# Reshaping a minibinder against Staphylococcus aureus tryptophan synthase

The starting design was a 69-residue minibinder that paired two of its strands with strands of the target, a portion of Staphylococcus aureus tryptophan synthase, and laid a long helix alongside.

Target sequence: MTKLFIPYIMGNKDLIENATLLSENGADIIEIGVPFSDPVADGPVIMEAGQQAIKQGITIDYIFEQLEKHGNQIKCQYVLMTYYNIICHYGEQAFFEKCRDTGVYGLIIPDLPFELSQRLKQQFSHYGVKIISLVAMTTDDNV

Starting binder: DDELARAARIAPGRARVIEIDGPPIIYLPVYASLPSDASPRVRRRFIRRFRRLRREFLRSSDELERRFR

Predicted structure:
Amino acid sequence: MTKLFIPYIMGNKDLIENATLLSENGADIIEIGVPFSDPVADGPVIMEAGQQAIKQGITIDYIFEQLEKHGNQIKCQYVLMTYYNIICHYGEQAFFEKCRDTGVYGLIIPDLPFELSQRLKQQFSHYGVKIISLVAMTTDDNV
Amino acid sequence: DDELARAARIAPGRARVIEIDGPPIIYLPVYASLPSDASPRVRRRFIRRFRRLRREFLRSSDELERRFR
């Protein structure tokens, strides 16, 4: 089974510097979190980071702007981790267009039901932006 | 000092299995944050720890594969 080392960074004012540094030091892919007010799938550390980014006024528009201007510095591929509500408010087609135009390799959408993920794949496959599916995770609480 | 040390963070999460367009992939999400004004010493320690976590992930992944087989 293929093994990838994928650091998670929060979309904040240090985004490009952090992504660039990690891409130079062994990251296979950079996962960039989009700050959200109700991050139901985040653990405490990432939730805290998202709240700080919100306090700094970070939005999806800022993240796209930084990637458009500076994303070519990043030496590996990067993906966005975002909740579906952010995509809806942005506009689904516009979001996928912007992902393509800013070099976003794929999306992790933790609150996305399977049927909706299949619709997004079918509808937006031509943009070349992957929709990344969680298959399993380790947990202390087990199902 | 203490606040600057806490601002530079590396925190591994739980291993996950994902699919992109092919075979399943095991990955370790690692929260990483380095302030842009971190000293060269803090920056070097951050990089060293990041590289160490990567090595530990690659070494331990055989056990993770057995859990998902």

Residues belong to the binder unless labelled as the target's. The binder's second strand followed target Ser133 to Ala136, its third followed target Thr2 to Tyr8, and its second helix covered target Phe5, Leu21 and Leu22. All structures and outcomes here were computed, and none was measured in an assay.

## Step 1: Positions 15 and 29

With leucine in place of Ala15 and arginine in place of Pro29, the binder was predicted to bind more strongly than the starting design. On the third strand, proline had only grazed target Ile6, whereas arginine lay against target Tyr8 and formed a salt bridge with target Glu31. In a loop, Leu15 added packing and a hydrogen bond to target Thr138. Either replacement may have helped, and both entered the current lead.

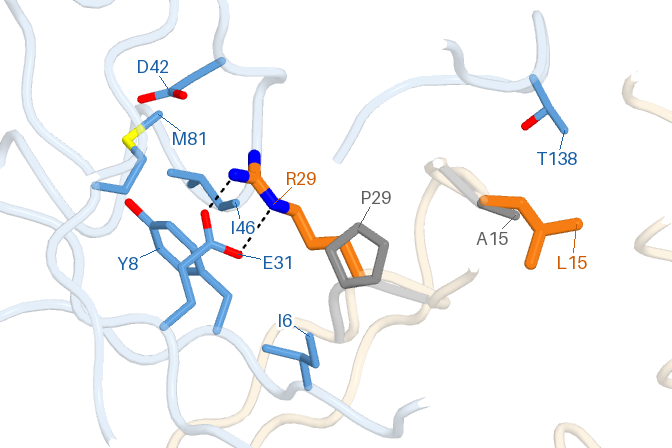
Arginine in place of Pro29 and leucine in place of Ala15, with old side chains gray, new ones orange, and target residues including Tyr8, Glu31 and Thr138 blue. Here and below, any dashes link polar atoms that lie close in one sampled model; a bond that most other predictions lack is treated as absent in the text.

## Step 2: Positions 14, 29, 51 and 65

The variant with phenylalanine in place of Arg14, glutamine in place of both Arg29 and Glu65, and lysine in place of Arg51 roughly kept its predicted affinity. Phe14 lost contact with target Asp140 and Asn142, and Gln29 lost the salt bridge. However, Arg16 and Tyr27 now engaged target Glu31, perhaps compensating. The lead stayed unchanged.

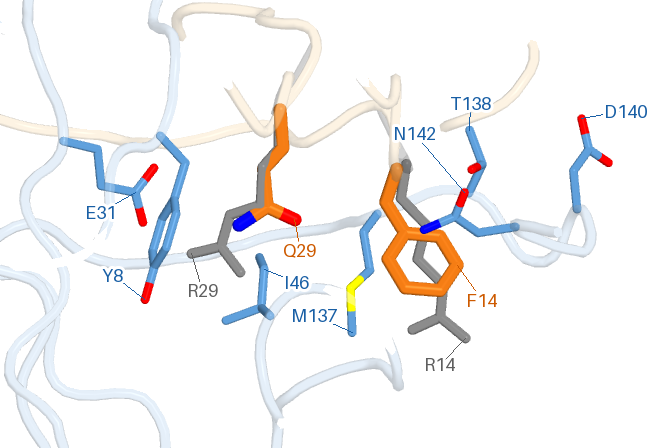
Phenylalanine in place of Arg14 and glutamine in place of Arg29, with target Tyr8, Glu31 and Met137.

## Step 3: Positions 14, 17, 21 and 46

With histidine in place of Arg14, alanine in place of Val17, asparagine in place of Asp21 and tyrosine in place of Phe46, affinity was estimated to be lower than the current lead's. Ala17 preserved the second strand's backbone bonds but lost its packing against target Val135 and Ala136. In the following loop, neutral Asn21 gave up the salt bridge to target Lys130. Both losses plausibly contributed.

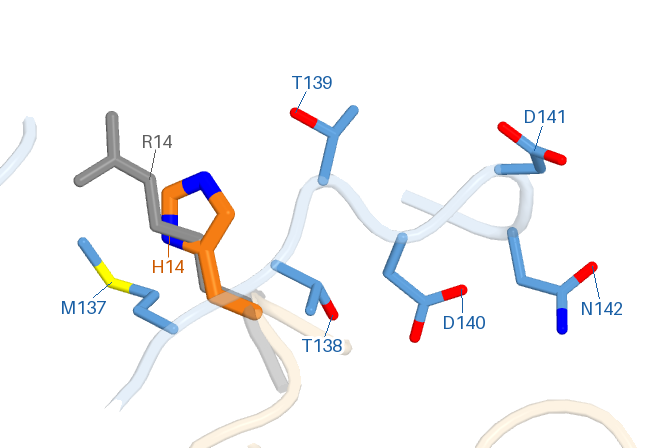
Histidine in place of Arg14, with target Met137, Asp140 and Asn142.

## Step 4: Positions 9 and 14

With alanine in place of Arg9 and tryptophan in place of Arg14, predicted binding was reduced. Arg9, on the first strand, had hardly reached the target. The likelier cost was in the loop, where Arg14 had touched target Met137, Asp140 and Asn142 and tryptophan found no stable contact.

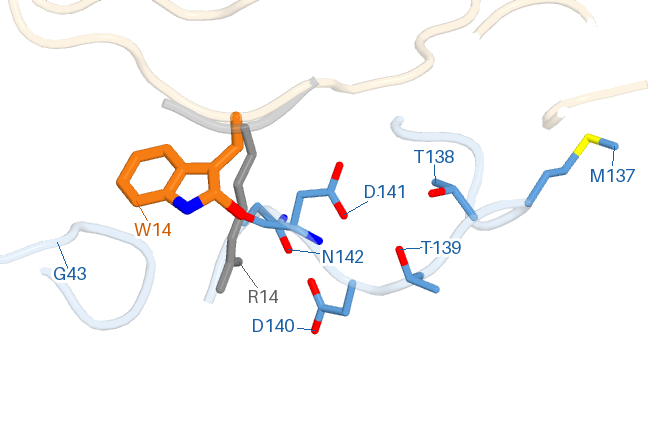
Tryptophan in place of Arg14, with target Met137, Asp140 and Asn142.

## Step 5: Positions 28 and 59

With histidine in place of Leu28 and isoleucine in place of Arg59, the binder was expected to bind more weakly. His28 gained packing against target Phe5 and a backbone bond to target Ile6, while position 59 lost only a marginal contact and Arg14 lost its hydrogen bond to target Asp140. These contacts offered no clear explanation.

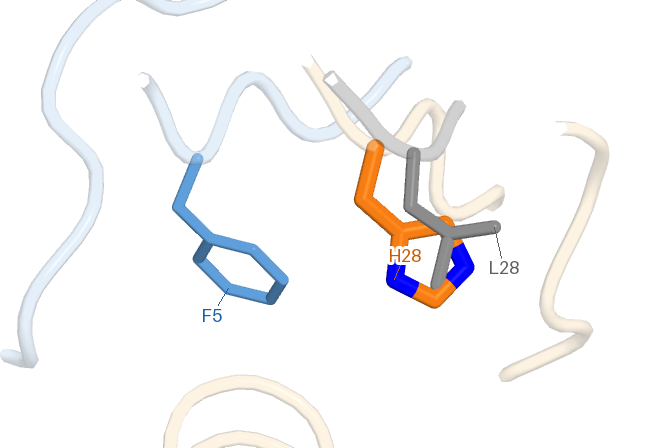
Histidine in place of Leu28, with target Phe5.

## Step 6: Positions 16, 18, 65 and 67

The variant with glycine in place of Arg16, methionine in place of Ile18, aspartate in place of Glu65 and threonine in place of Arg67 had about the same computed affinity. Position 16 stopped packing against target Leu134, and position 67 lost its salt bridge to target Asp140. New nonpolar contacts, including Met18 with target Ile6, may have offset this. The replacements were not kept.

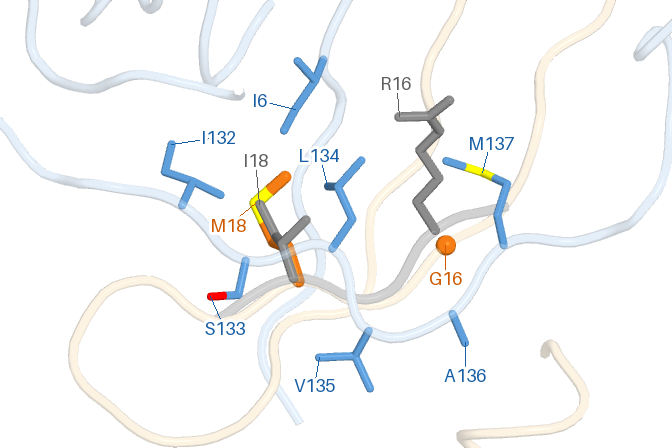
Methionine in place of Ile18 and glycine in place of Arg16, with target Ile6, Ile132 and Leu134.

## Step 7: Positions 17, 25, 28 and 60

With leucine in place of Val17, alanine in place of both Ile25 and Ser60, and methionine in place of Leu28, estimated affinity rose above the current lead's. Leu17 traded target Ala136 for target Met137. Met28 made backbone bonds to target Leu4 and Ile6 and rested against target Phe5, whose ring may suit a flexible nonpolar chain better than polar histidine. No replacement was isolated, and all four were carried forward.

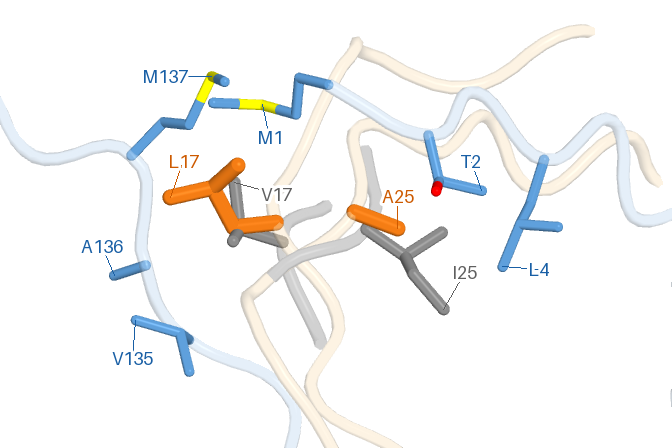
Leucine in place of Val17 and alanine in place of Ile25, with target Thr2, Leu4, Val135 and Met137.

## Step 8: Positions 15, 29, 57 and 62

With isoleucine in place of Leu15, threonine in place of Arg29, tyrosine in place of Phe57 and valine in place of Asp62, modelled binding was greatly reduced. Positions 29 and 62 lost their salt bridges to target Glu31 and Lys3, respectively. On the helix, Tyr57 kept target Phe5 but let go of target Lys3 and Leu4. The losses probably added up.

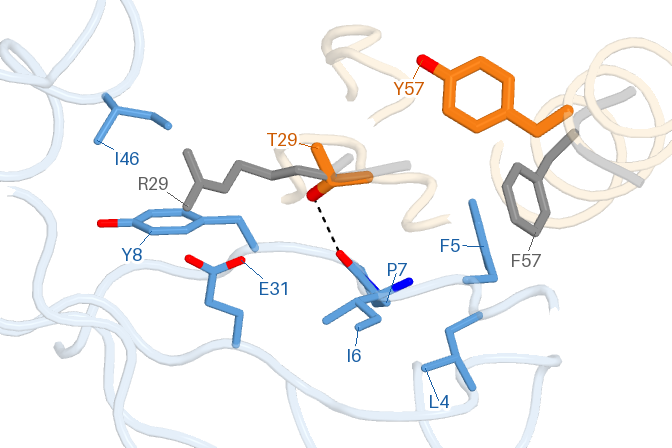
Threonine in place of Arg29 and tyrosine in place of Phe57, with target Phe5, Tyr8 and Glu31.

## Step 9: Positions 53, 54, 57 and 64

With isoleucine in place of Leu53, methionine in place of both Arg54 and Leu64, and leucine in place of Phe57, the binder was predicted to bind more weakly. Ile53 and Leu57 largely withdrew from target Phe5, and Met54 could not donate arginine's hydrogen bond to the backbone of target Gly26. This helix face seemed to need the right shape as well as hydrophobicity.

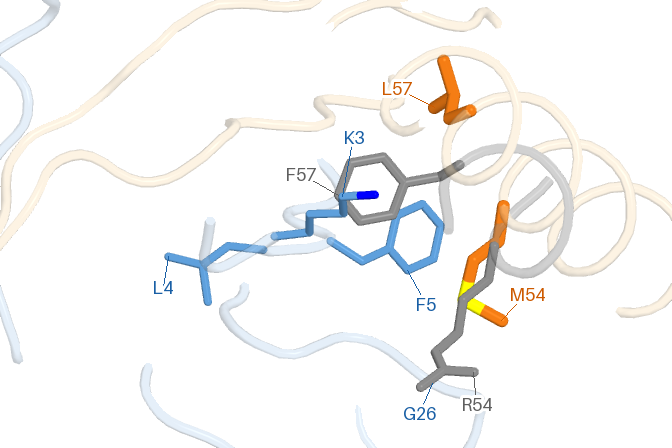
Methionine in place of Arg54 and leucine in place of Phe57, with target Phe5 and Gly26.

## Step 10: Positions 4 and 62

The variant with asparagine in place of Leu4 and tyrosine in place of Asp62 essentially held its predicted affinity. Leu4, on the first helix, had been peripheral. Tyr62 leaned against target Lys3, possibly making up for the lost salt bridge. The current lead stood.

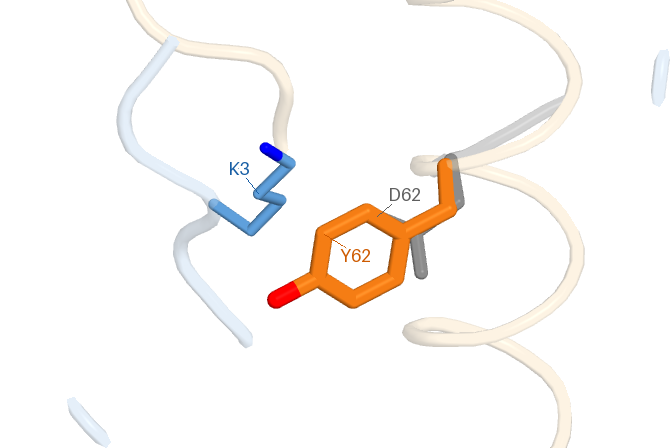
Tyrosine in place of Asp62, with target Lys3.

## Step 11: Positions 26, 27, 47 and 57

With phenylalanine in place of Ile26, glutamate in place of Tyr27, valine in place of Ile47 and asparagine in place of Phe57, estimated affinity fell below the current lead's. On the third strand, Glu27 lost packing against target Leu4 and Leu134 and brought a negative charge near target Glu31, probably causing repulsion. Asn57 kept none of the ring's contacts.

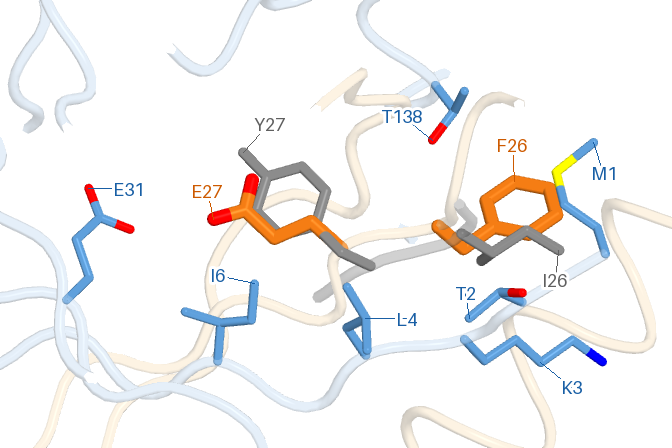
Phenylalanine in place of Ile26 and glutamate in place of Tyr27, with target Met1, Leu4 and Glu31.

## Step 12: Positions 18, 19, 50 and 54

With valine in place of Ile18, serine in place of Glu19, tryptophan in place of Phe50 and isoleucine in place of Arg54, computed binding dropped sharply. The shorter Val18 and Ser19 lost packing against target Ile132 and Val135, respectively, and Ile54 lacked the hydrogen bond to target Gly26. Trp50 retained most contacts, leaving its role unclear.

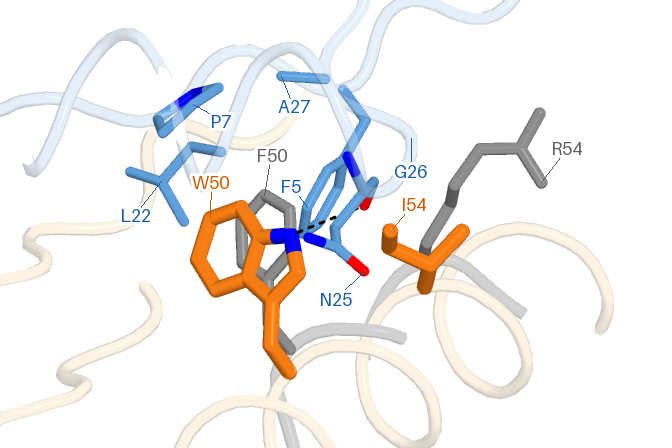
Tryptophan in place of Phe50 and isoleucine in place of Arg54, with target Phe5, Leu22 and Gly26.

## Step 13: Positions 29, 50, 64 and 65

With glutamine in place of Arg29, tyrosine in place of both Phe50 and Glu65, and glutamate in place of Leu64, the binder was expected to bind less strongly. Gln29 offered target Glu31 only a hydrogen bond, Glu64 left target Met137, and Tyr65 lost a salt bridge to target Lys3. New hydrogen bonds from Tyr50 to the target backbone apparently could not compensate.

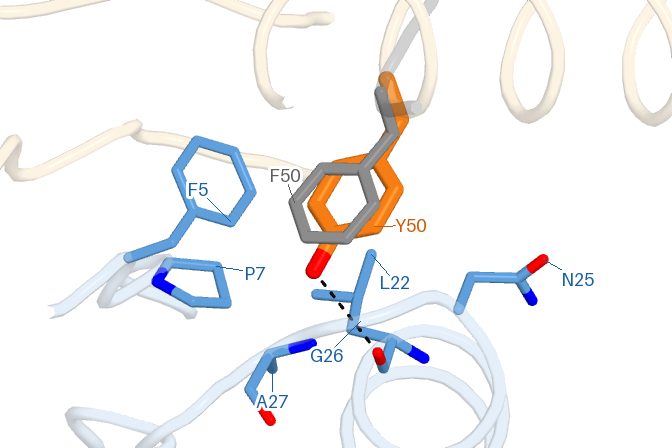
Tyrosine in place of Phe50, with target Phe5, Leu22 and Ala27.

## Step 14: Positions 15 and 18

The variant with valine in place of Leu15 and leucine in place of Ile18 lost predicted affinity. Position 15 only brushed the target either way. Leu18 lost contact with target Leu134, and neighbouring Glu19 stopped packing against target Val135. Reaching both target Ile132 and Leu134, as isoleucine and methionine had, may matter here.

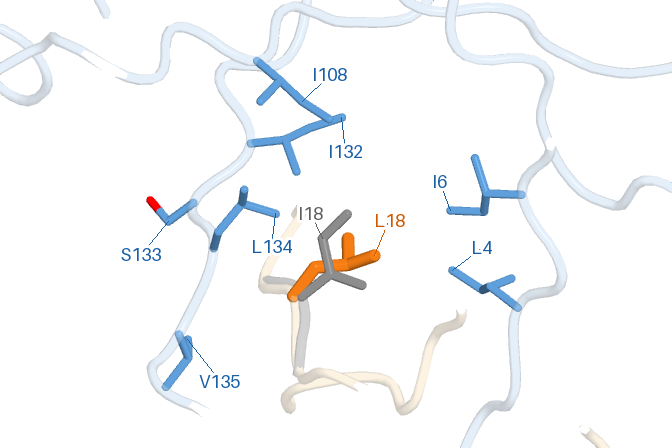
Leucine in place of Ile18, with target Ile132, Leu134 and Val135.

## Step 15: Positions 1, 24, 29 and 67

With histidine in place of Asp1, phenylalanine in place of Pro24, isoleucine in place of Arg29 and methionine in place of Arg67, predicted binding was much weaker. Positions 1 and 29 lost salt bridges to target Lys55 and Glu31, respectively, and Met28 lost both backbone bonds. Together these likely outweighed Phe24's new contact with target Val135.

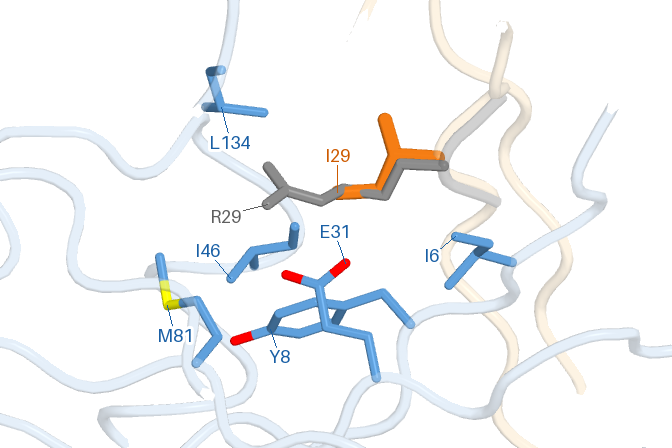
Isoleucine in place of Arg29, with target Tyr8 and Glu31.

## Step 16: Positions 31 and 53

With phenylalanine in place of Tyr31 and glutamine in place of Leu53, the binder was modelled to bind about as strongly as before. Phe31 still met target Tyr8, Val45 and Ala49, suggesting that the hydroxyl was dispensable, and Gln53 still touched target Phe5. Neither was adopted.

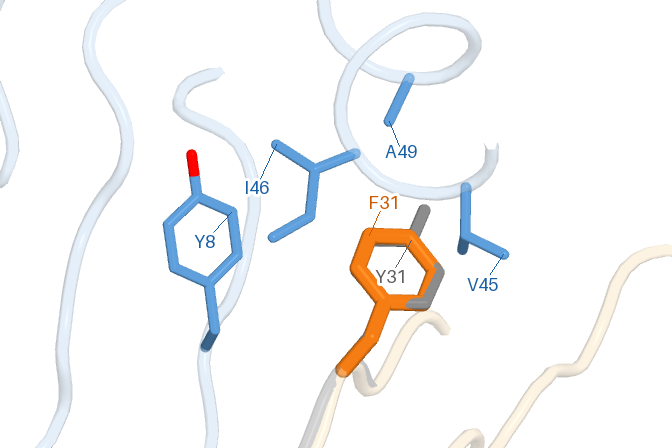
Phenylalanine in place of Tyr31, with target Tyr8, Val45 and Ala49.

## What this target wants from a binder

The best design came from step 7 and included the replacements of step 1. Its predicted binding was far better than the starting design's, and its interface was modelled with confidence.

Final binder: DDELARAARIAPGRLRLIEIDGPPAIYMRVYASLPSDASPRVRRRFIRRFRRLRREFLRASDELERRFR

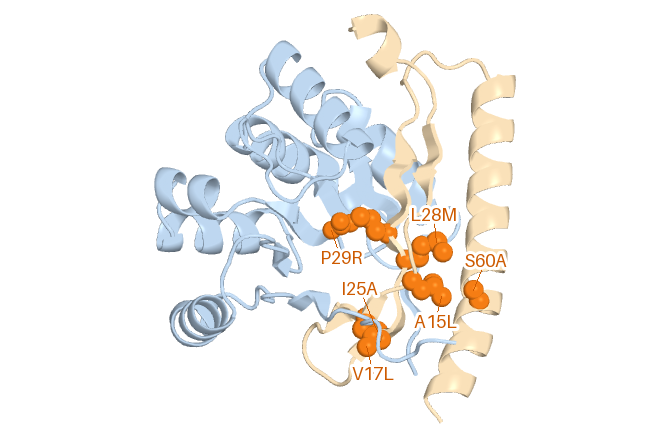
The final complex, with the target pale blue, the binder pale orange and side chains that differ from the start as orange spheres.

The predictions favored backbone pairing on both strands, supported by nonpolar side chains: leucine at 17, isoleucine at 18, methionine at 28 and aromatic rings at 27 and 31. They also favored a positive partner for target Glu31, supplied by Arg29. The one variant that dropped Arg29 without a predicted cost supplied Arg16 instead. On the helix, they favored Phe50 and Phe57 around target Phe5, with Arg54 bonding to the target backbone.

They disfavored variants that put an acid at 27, shortened the side chains at 17 to 19, replaced Phe57 or shed salt bridges without compensation. Because every step combined replacements, these preferences for individual positions remain inferences.